# Editing a minibinder against a Bacillota protein

The starting design is an 87-residue helical minibinder that rests mainly on its third helix, with further contacts from the first and second. Its target is a large polyvalent protein associated domain-containing protein from Bacillota, possibly just one domain of it.

Target sequence: MLSFERVLEAFREHLTEDTGVEVVPTRHGCTFLTWDDRRENWDTAEICLTPEALLDRLTGAVESYEQCRLLDGTRDPTDAERKAFAEAAERYRKRCLERP

Starting design: MSREEVVRMLKRKIESLAEMALKVVEVVIEEVGPNNALIDRVMEIIEEFDEGKIKDEDLEAVAFELQKLIDQMFLLLRKERKRKREQ

Predicted starting complex, target first:
Amino acid sequence: MLSFERVLEAFREHLTEDTGVEVVPTRHGCTFLTWDDRRENWDTAEICLTPEALLDRLTGAVESYEQCRLLDGTRDPTDAERKAFAEAAERYRKRCLERP
Amino acid sequence: MSREEVVRMLKRKIESLAEMALKVVEVVIEEVGPNNALIDRVMEIIEEFDEGKIKDEDLEAVAFELQKLIDQMFLLLRKERKRKREQ
Repeated sequence: MLSFERVLEAFREHLTEDTGVEVVPTRHGCTFLTWDDRRENWDTAEICLTPEALLDRLTGAVESYEQCRLLDGTRDPTDAERKAFAEAAERYRKRCLERP
Repeated sequence: MSREEVVRMLKRKIESLAEMALKVVEVVIEEVGPNNALIDRVMEIIEEFDEGKIKDEDLEAVAFELQKLIDQMFLLLRKERKRKREQ
């Protein structure tokens, strides 16, 4: 059974980089946060009520990070690039499915 | 959940994401400029959604894509704000 702890461990490397993304455990689940340096406040706060919801949200965040890092908003990605971003996220997802 | 309930949920999610995306687009235009592929893609998706051109089986993928576009706009703003602060 998937747990919040397994998801956080699987994505640890992404979460410790300066990506502007944080995850904060609460008694209600894990809150996904983005930070706005100018306002010194959170741009968004989204509660993930289940480990599966957190996994999906972090998967998308990794794909977004890879696309922004490569393209910086200058153009749409090619199909090959979309596949590469998905593969980068898949490497993190597979860690959640591995037995300890 | 029934298929009809899932479709309604996804449409509501897309509506909510679209509302957020349009607000972030305004900030991106102001801080980065209007000539941006992320803005173009957001506006294309919103237009297609509003015109009813998105098939029910594609709604989940569209919601996922729109969320990623929002994520990328925030990342772009973060990068630009850091750049301005260092000047």

Along helix 3, the binder's F64 and L75 lie against a helical stretch of the target running from G60 to C68, while binder D71 pairs with target R57. Farther along, binder R78, K79, R81 and K82 meet aspartates on the target. From helix 1, binder E31 reaches target R38, and from helix 2, binder A37 and L38 touch the target loop around G73.

All structures here are computer models, and every binding outcome is a prediction drawn from them, not a measurement. Each candidate is made from the running best and compared with it, beginning with the starting design.

## 1. Q67I + L75Q + K82R

What do Q67I + L75Q + K82R, all in helix 3, do together?

Prediction: A large loss, and the candidate cannot be placed reliably on the target. Before the edits, binder Q67 rests against target R57, L75 against target S64, Y65 and C68, and K82 pairs with target D18. Putting a polar amide in the leucine's place is a plausible cost, but no edit can be singled out.

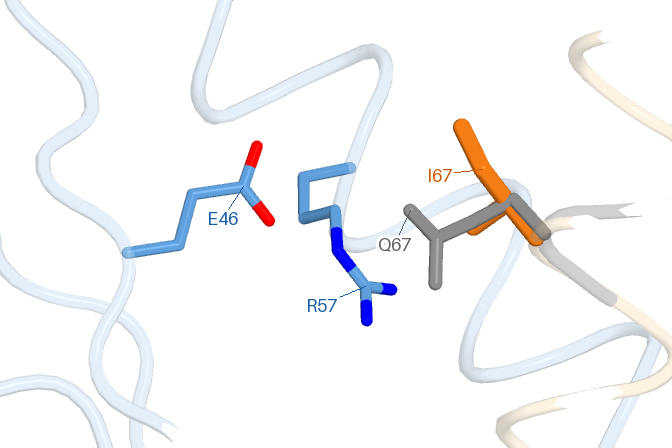
Q67I near target E46 and R57, overlaid on the earlier pose, with the old side chain gray, the new one orange and target residues blue. Dashes in these pictures mark polar contacts in a single prediction; the text counts only contacts that most of the models share.

## 2. E31Y

How does E31Y in helix 1 fare?

Prediction: The loss is large, with no trustworthy model of the complex. The binder's glutamate forms a salt bridge with target R38. Tyrosine is bulkier and uncharged, so it probably cannot replace that pairing.

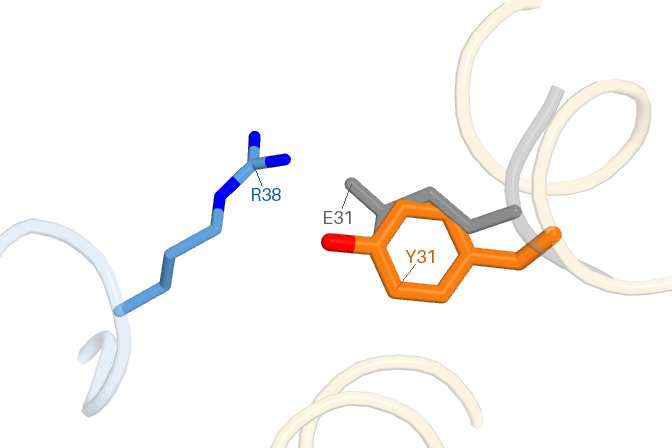
E31Y beside target R38, overlaid on the earlier pose.

## 3. N36D + L38F + F64Y

What follows from N36D + L38F + F64Y?

Prediction: These edits bring a large loss and leave the binder's position uncertain. Originally, binder N36, in a loop, grazes target G73, L38 lies against that same glycine, and F64 covers target G60 and E63. The candidate adds a charge, a ring and a hydroxyl at once, and their effects cannot be separated.

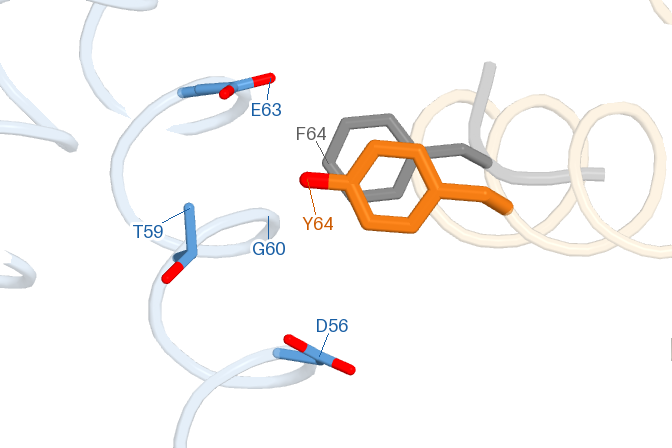
F64Y with target D56, T59, G60 and E63.

## 4. Q67E

What happens with Q67E alone in helix 3?

Prediction: A large loss, without a dependable pose. The binder's glutamine lies against target R57, so glutamate might seem a natural partner, but target E46 is also nearby. Repulsion is one possibility. Both replacements tried here remove the neutral amide, which may be what suits this mixed surface, though only this one is tested alone.

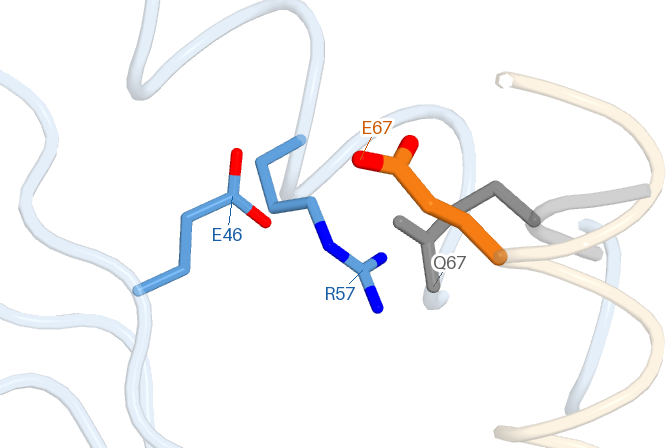
Q67E with target E46 and R57.

## 5. M20V + E31D + R78K

How does the binder respond to M20V + E31D + R78K?

Prediction: It suffers a large loss, and no convincing complex emerges. In the running best, binder M20 touches target T44, E31 pairs with target R38, and R78 bridges target D18 and D37 while lying against G20. The edits preserve charge but shorten each side chain. Reach may therefore matter, although the responsible position is unknown.

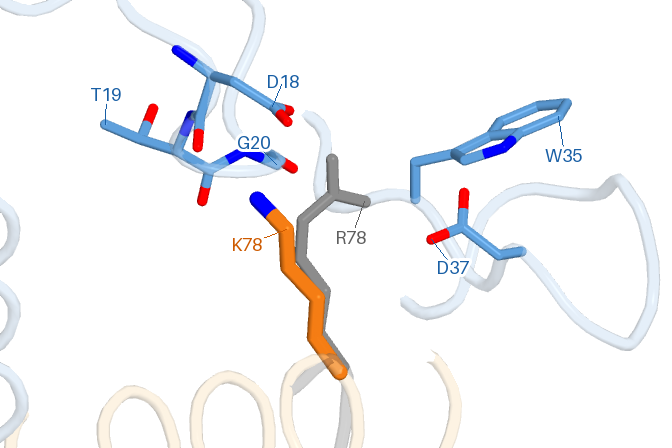
R78K near target D18, T19, G20, W35 and D37, overlaid on the earlier pose.

## 6. F64N

Where does F64N in helix 3 leave the design?

Prediction: At a large loss, with its placement unresolved. The binder's phenylalanine lies over target G60 and E63, where glycine's lack of a side chain leaves room for a flat ring. Asparagine is small and polar, and the tyrosine tried earlier alongside other edits also adds polarity. A fully nonpolar ring seems to suit this spot.

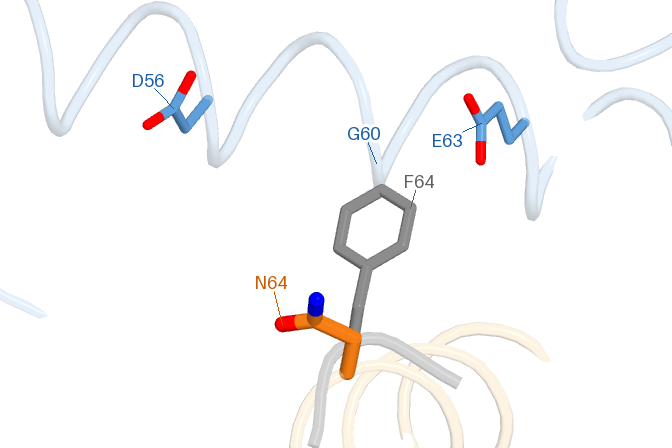
F64N with target D56, G60 and E63.

## 7. E26G

What is the effect of E26G in helix 1?

Prediction: A gain, making this candidate the running best. Neither residue at binder position 26 keeps up any contact with the target, but elsewhere binder R78 gains a hydrogen bond to the backbone of target D18. Removing a negative charge may help against an acidic target, or the helices may settle differently. The contacts do not establish the cause.

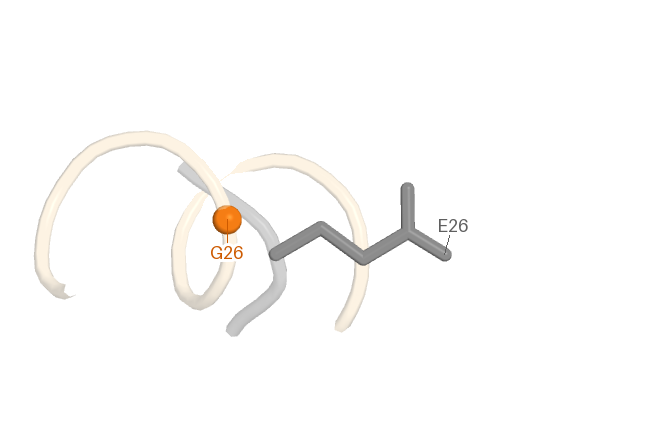
E26G, with no target residue close enough to be drawn.

## 8. V27K + K68G + F74K

With E26G in place, what comes of V27K + K68G + F74K?

Prediction: The set gives a gain and is carried forward. Binder V27 only brushes target R38, whereas K27 forms salt bridges with target D36 and D43. Binder F74 lies against target T34, D43 and T44; K74 instead hydrogen bonds to the threonines and pairs with the aspartate. Binder G68 gives up the lysine's contacts with target G60 and E63, including the salt bridge, but keeps the backbone hydrogen bond to target S64.

Binder M20 also loses its packing with target T44, L75 its packing with target S64, and R78 its new backbone hydrogen bond. Positive charge around target D43 plausibly outweighs these costs, but the credit belongs to the set.

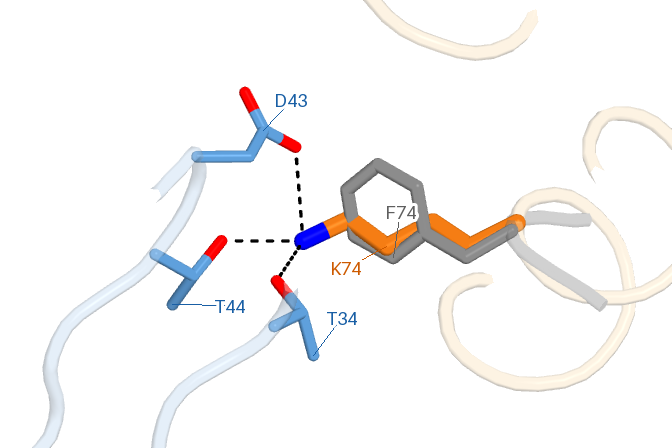
F74K with target T34, D43 and T44.

## 9. K27H

What does K27H do to the new running best?

Prediction: There is no real change, and K27 stays. Histidine loses the salt bridges to target D36 and D43 and only skims target R38. Binder M20 regains its packing with target T44, while E31 loses its packing with target R38. The K27 salt bridges thus appear dispensable, or offset by other shifts, and are unlikely to explain the previous gain alone.

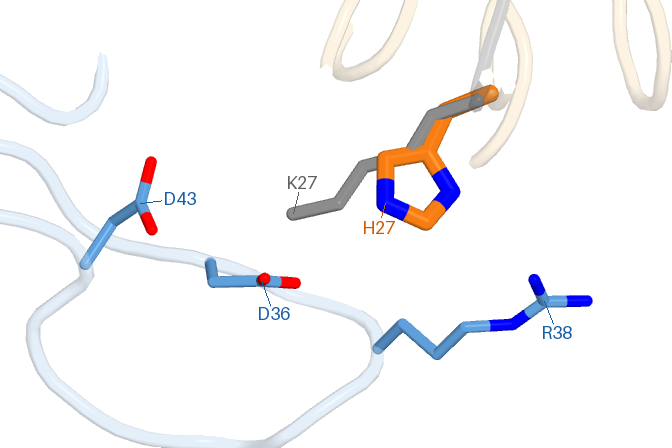
K27H with target D36, R38 and D43.

## 10. L75E

How does L75E in helix 3 turn out?

Prediction: A large loss results, and the model finds no reliable docking. The binder's leucine nestles against target T19, Y65 and C68, a largely nonpolar site where burying a charge would be costly. Together with the earlier candidate containing L75Q, this suggests a need for a hydrophobic side chain.

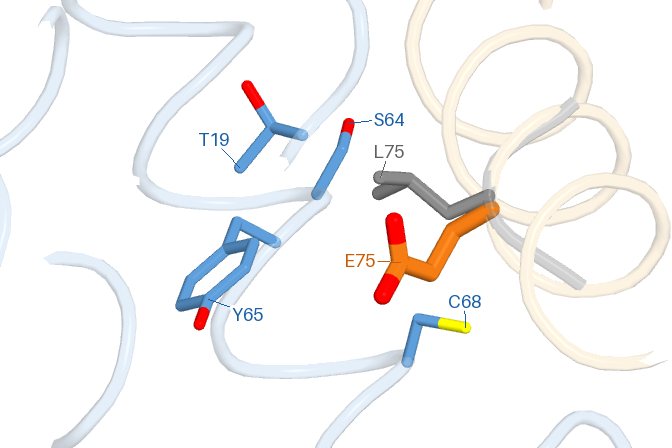
L75E near target T19, S64, Y65 and C68, overlaid on the earlier pose.

## 11. L76P

And L76P, one position along?

Prediction: This is a large loss, leaving the bound arrangement in doubt. The binder's leucine leans on target D72. Proline lacks the backbone NH that a helix needs for hydrogen bonding, so beyond changing that contact it probably distorts the main binding helix.

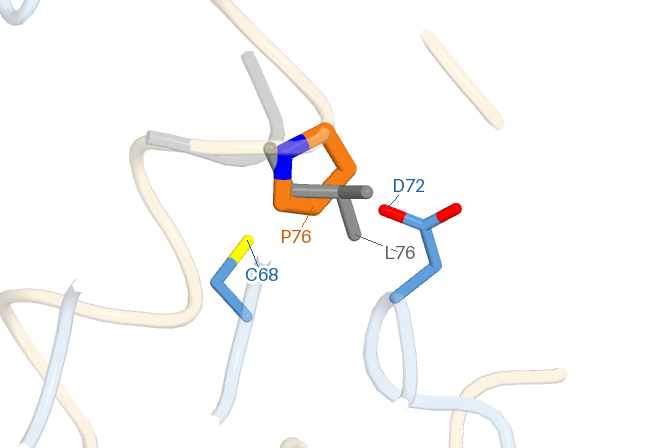
L76P near target C68 and D72, overlaid on the earlier pose.

## 12. K13H

What does K13H in helix 1 bring?

Prediction: A large loss, with no credible pose. Binder K13 has no lasting contact with the target, so the contacts do not explain this. Histidine is mostly neutral and less favorable in helices, which could weaken long-range attraction or the binder's own fold.

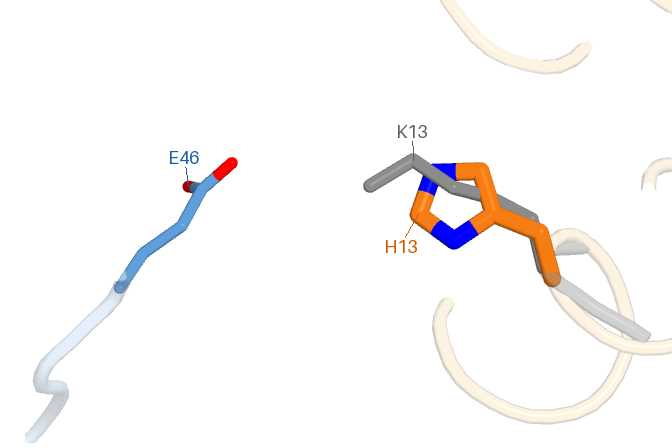
K13H with target E46, overlaid on the earlier pose.

## 13. L38Y

How does L38Y in helix 2 compare?

Prediction: It shows a large loss. The binder's leucine touches target G73; tyrosine keeps that contact, reaches target D72 and hydrogen bonds to the G73 backbone. The added contacts do not account for the outcome. An aromatic ring may fit poorly here, which would agree with the earlier candidate containing L38F.

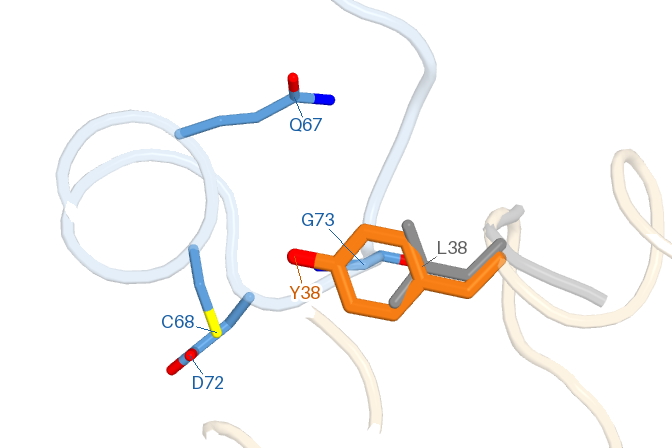
L38Y with target Q67, C68, D72 and G73.

## 14. K82E

What happens with K82E, near the end of helix 3?

Prediction: The edit causes a large loss, and the complex cannot be modeled with confidence. Binder K82 now only grazes target D18, but glutamate would bring negative charge near both D18 and D37 of the target, so repulsion is a likely cause. The earlier K82R keeps the positive charge, but its accompanying edits hide its own effect.

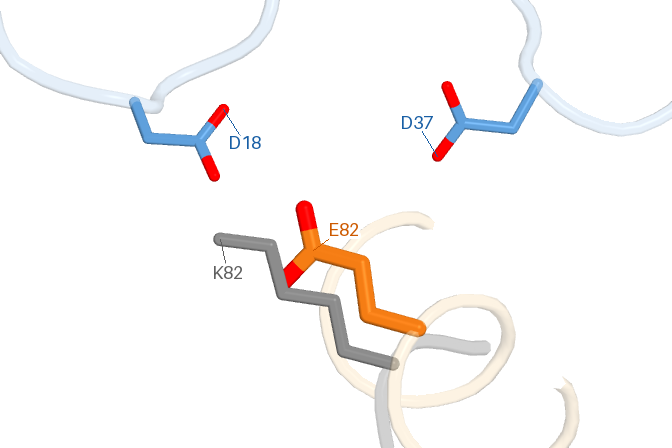
K82E near target D18 and D37, overlaid on the earlier pose.

## 15. E31V + A37V + L76K

What is the result of E31V + A37V + L76K?

Prediction: Together they produce a large loss. Binder V31 loses the glutamate's hold on target R38. Binder V37 lies against target T74 and R75 but lacks the alanine's backbone-to-backbone hydrogen bond with target G73. Binder K76 replaces the leucine's packing on target D72 with a salt bridge and a hydrogen bond to its backbone.

Elsewhere, binder R81 gains contact with target D37, while L75 and R78 pull away from target T19. The new interactions apparently fail to compensate, though no edit is isolated.

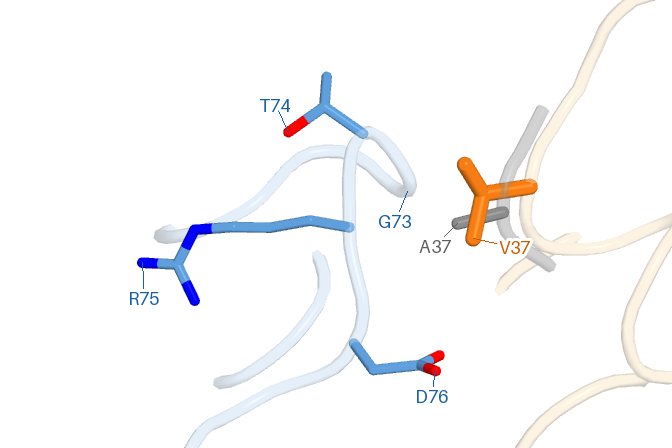
A37V with target G73, T74, R75 and D76.

## 16. M20Q

What difference does M20Q in helix 1 make?

Prediction: A gain, and the candidate becomes the running best. Methionine and glutamine at binder position 20 both make only glancing contact with target T44, so the contacts offer no explanation. Glutamine may suit this polar edge while keeping the length that the earlier valine lacks.

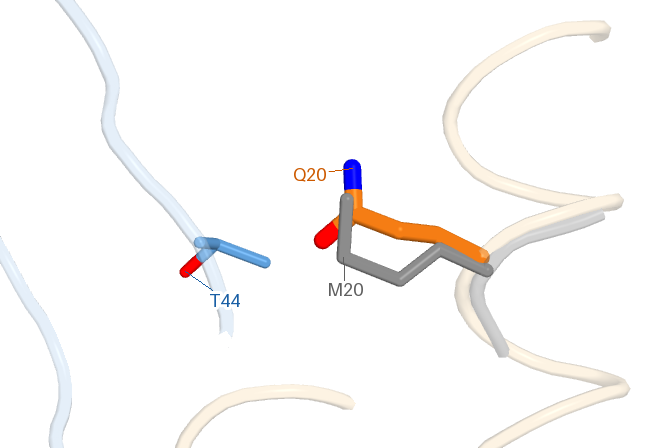
M20Q beside target T44.

## 17. D71M

With Q20 in place, how does D71M in helix 3 fare?

Prediction: The loss is large, and the binder has no well-defined position. Its aspartate forms a salt bridge with target R57 and rests against target S64. Methionine is longer and uncharged, so it probably leaves the arginine without its partner and may crowd the site.

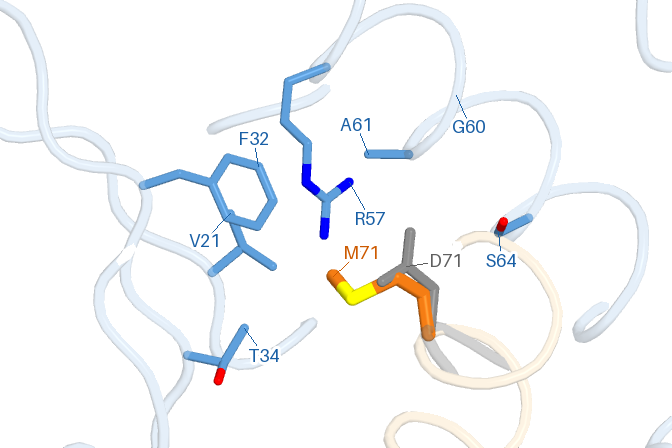
D71M near target R57, G60, A61 and S64, overlaid on the earlier pose.

## The overall best design

The best design carries M20Q + E26G + V27K + K68G + F74K. It shows a large predicted gain over the starting design, and its interface is modeled with confidence.

Final design: MSREEVVRMLKRKIESLAEQALKVVGKVIEEVGPNNALIDRVMEIIEEFDEGKIKDEDLEAVAFELQGLIDQMKLLLRKERKRKREQ

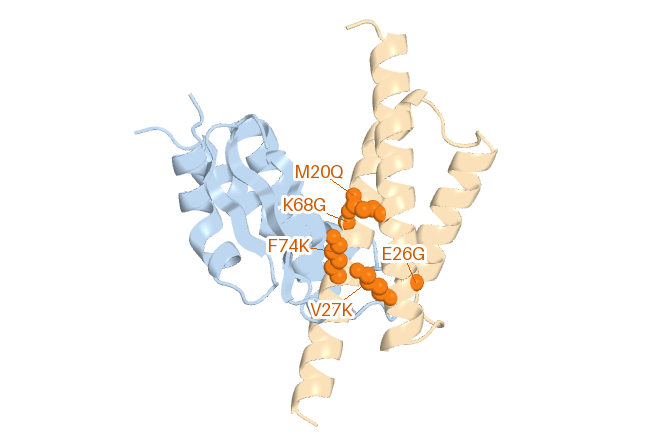
The whole final complex, with the target pale blue, the binder pale orange and the side chains that differ from the start as orange spheres.

## What this target wants from a binder

The predictions favor an unbroken helix 3 with a nonpolar ring at binder position 64 over target G60 and E63, and a leucine at 75 against target T19, Y65 and C68. Between them, they favor neutral Q67 and acidic D71 beside target R57.

Around this core, the models favor complementary charges. Binder E30 and E31 pair with target R38, while binder K74 meets target D43, R78 meets D18 and D37, K79 meets D72, and R81 meets D36. Of these positions, only 31 is tested alone. Binder K27 also pairs with target aspartates, but histidine does about as well. At the edges, the predictions favor Q20, G26 and K13 on the binder, for reasons the contacts leave open, and a compact A37 and L38 against the target's G73 loop.

The predictions argue against polar side chains at binder positions 64 and 75, negative charge at 67 or 82, removal of the acids at 31 or 71, proline at 76 and tyrosine at 38. Extra contacts alone do not ensure a predicted gain.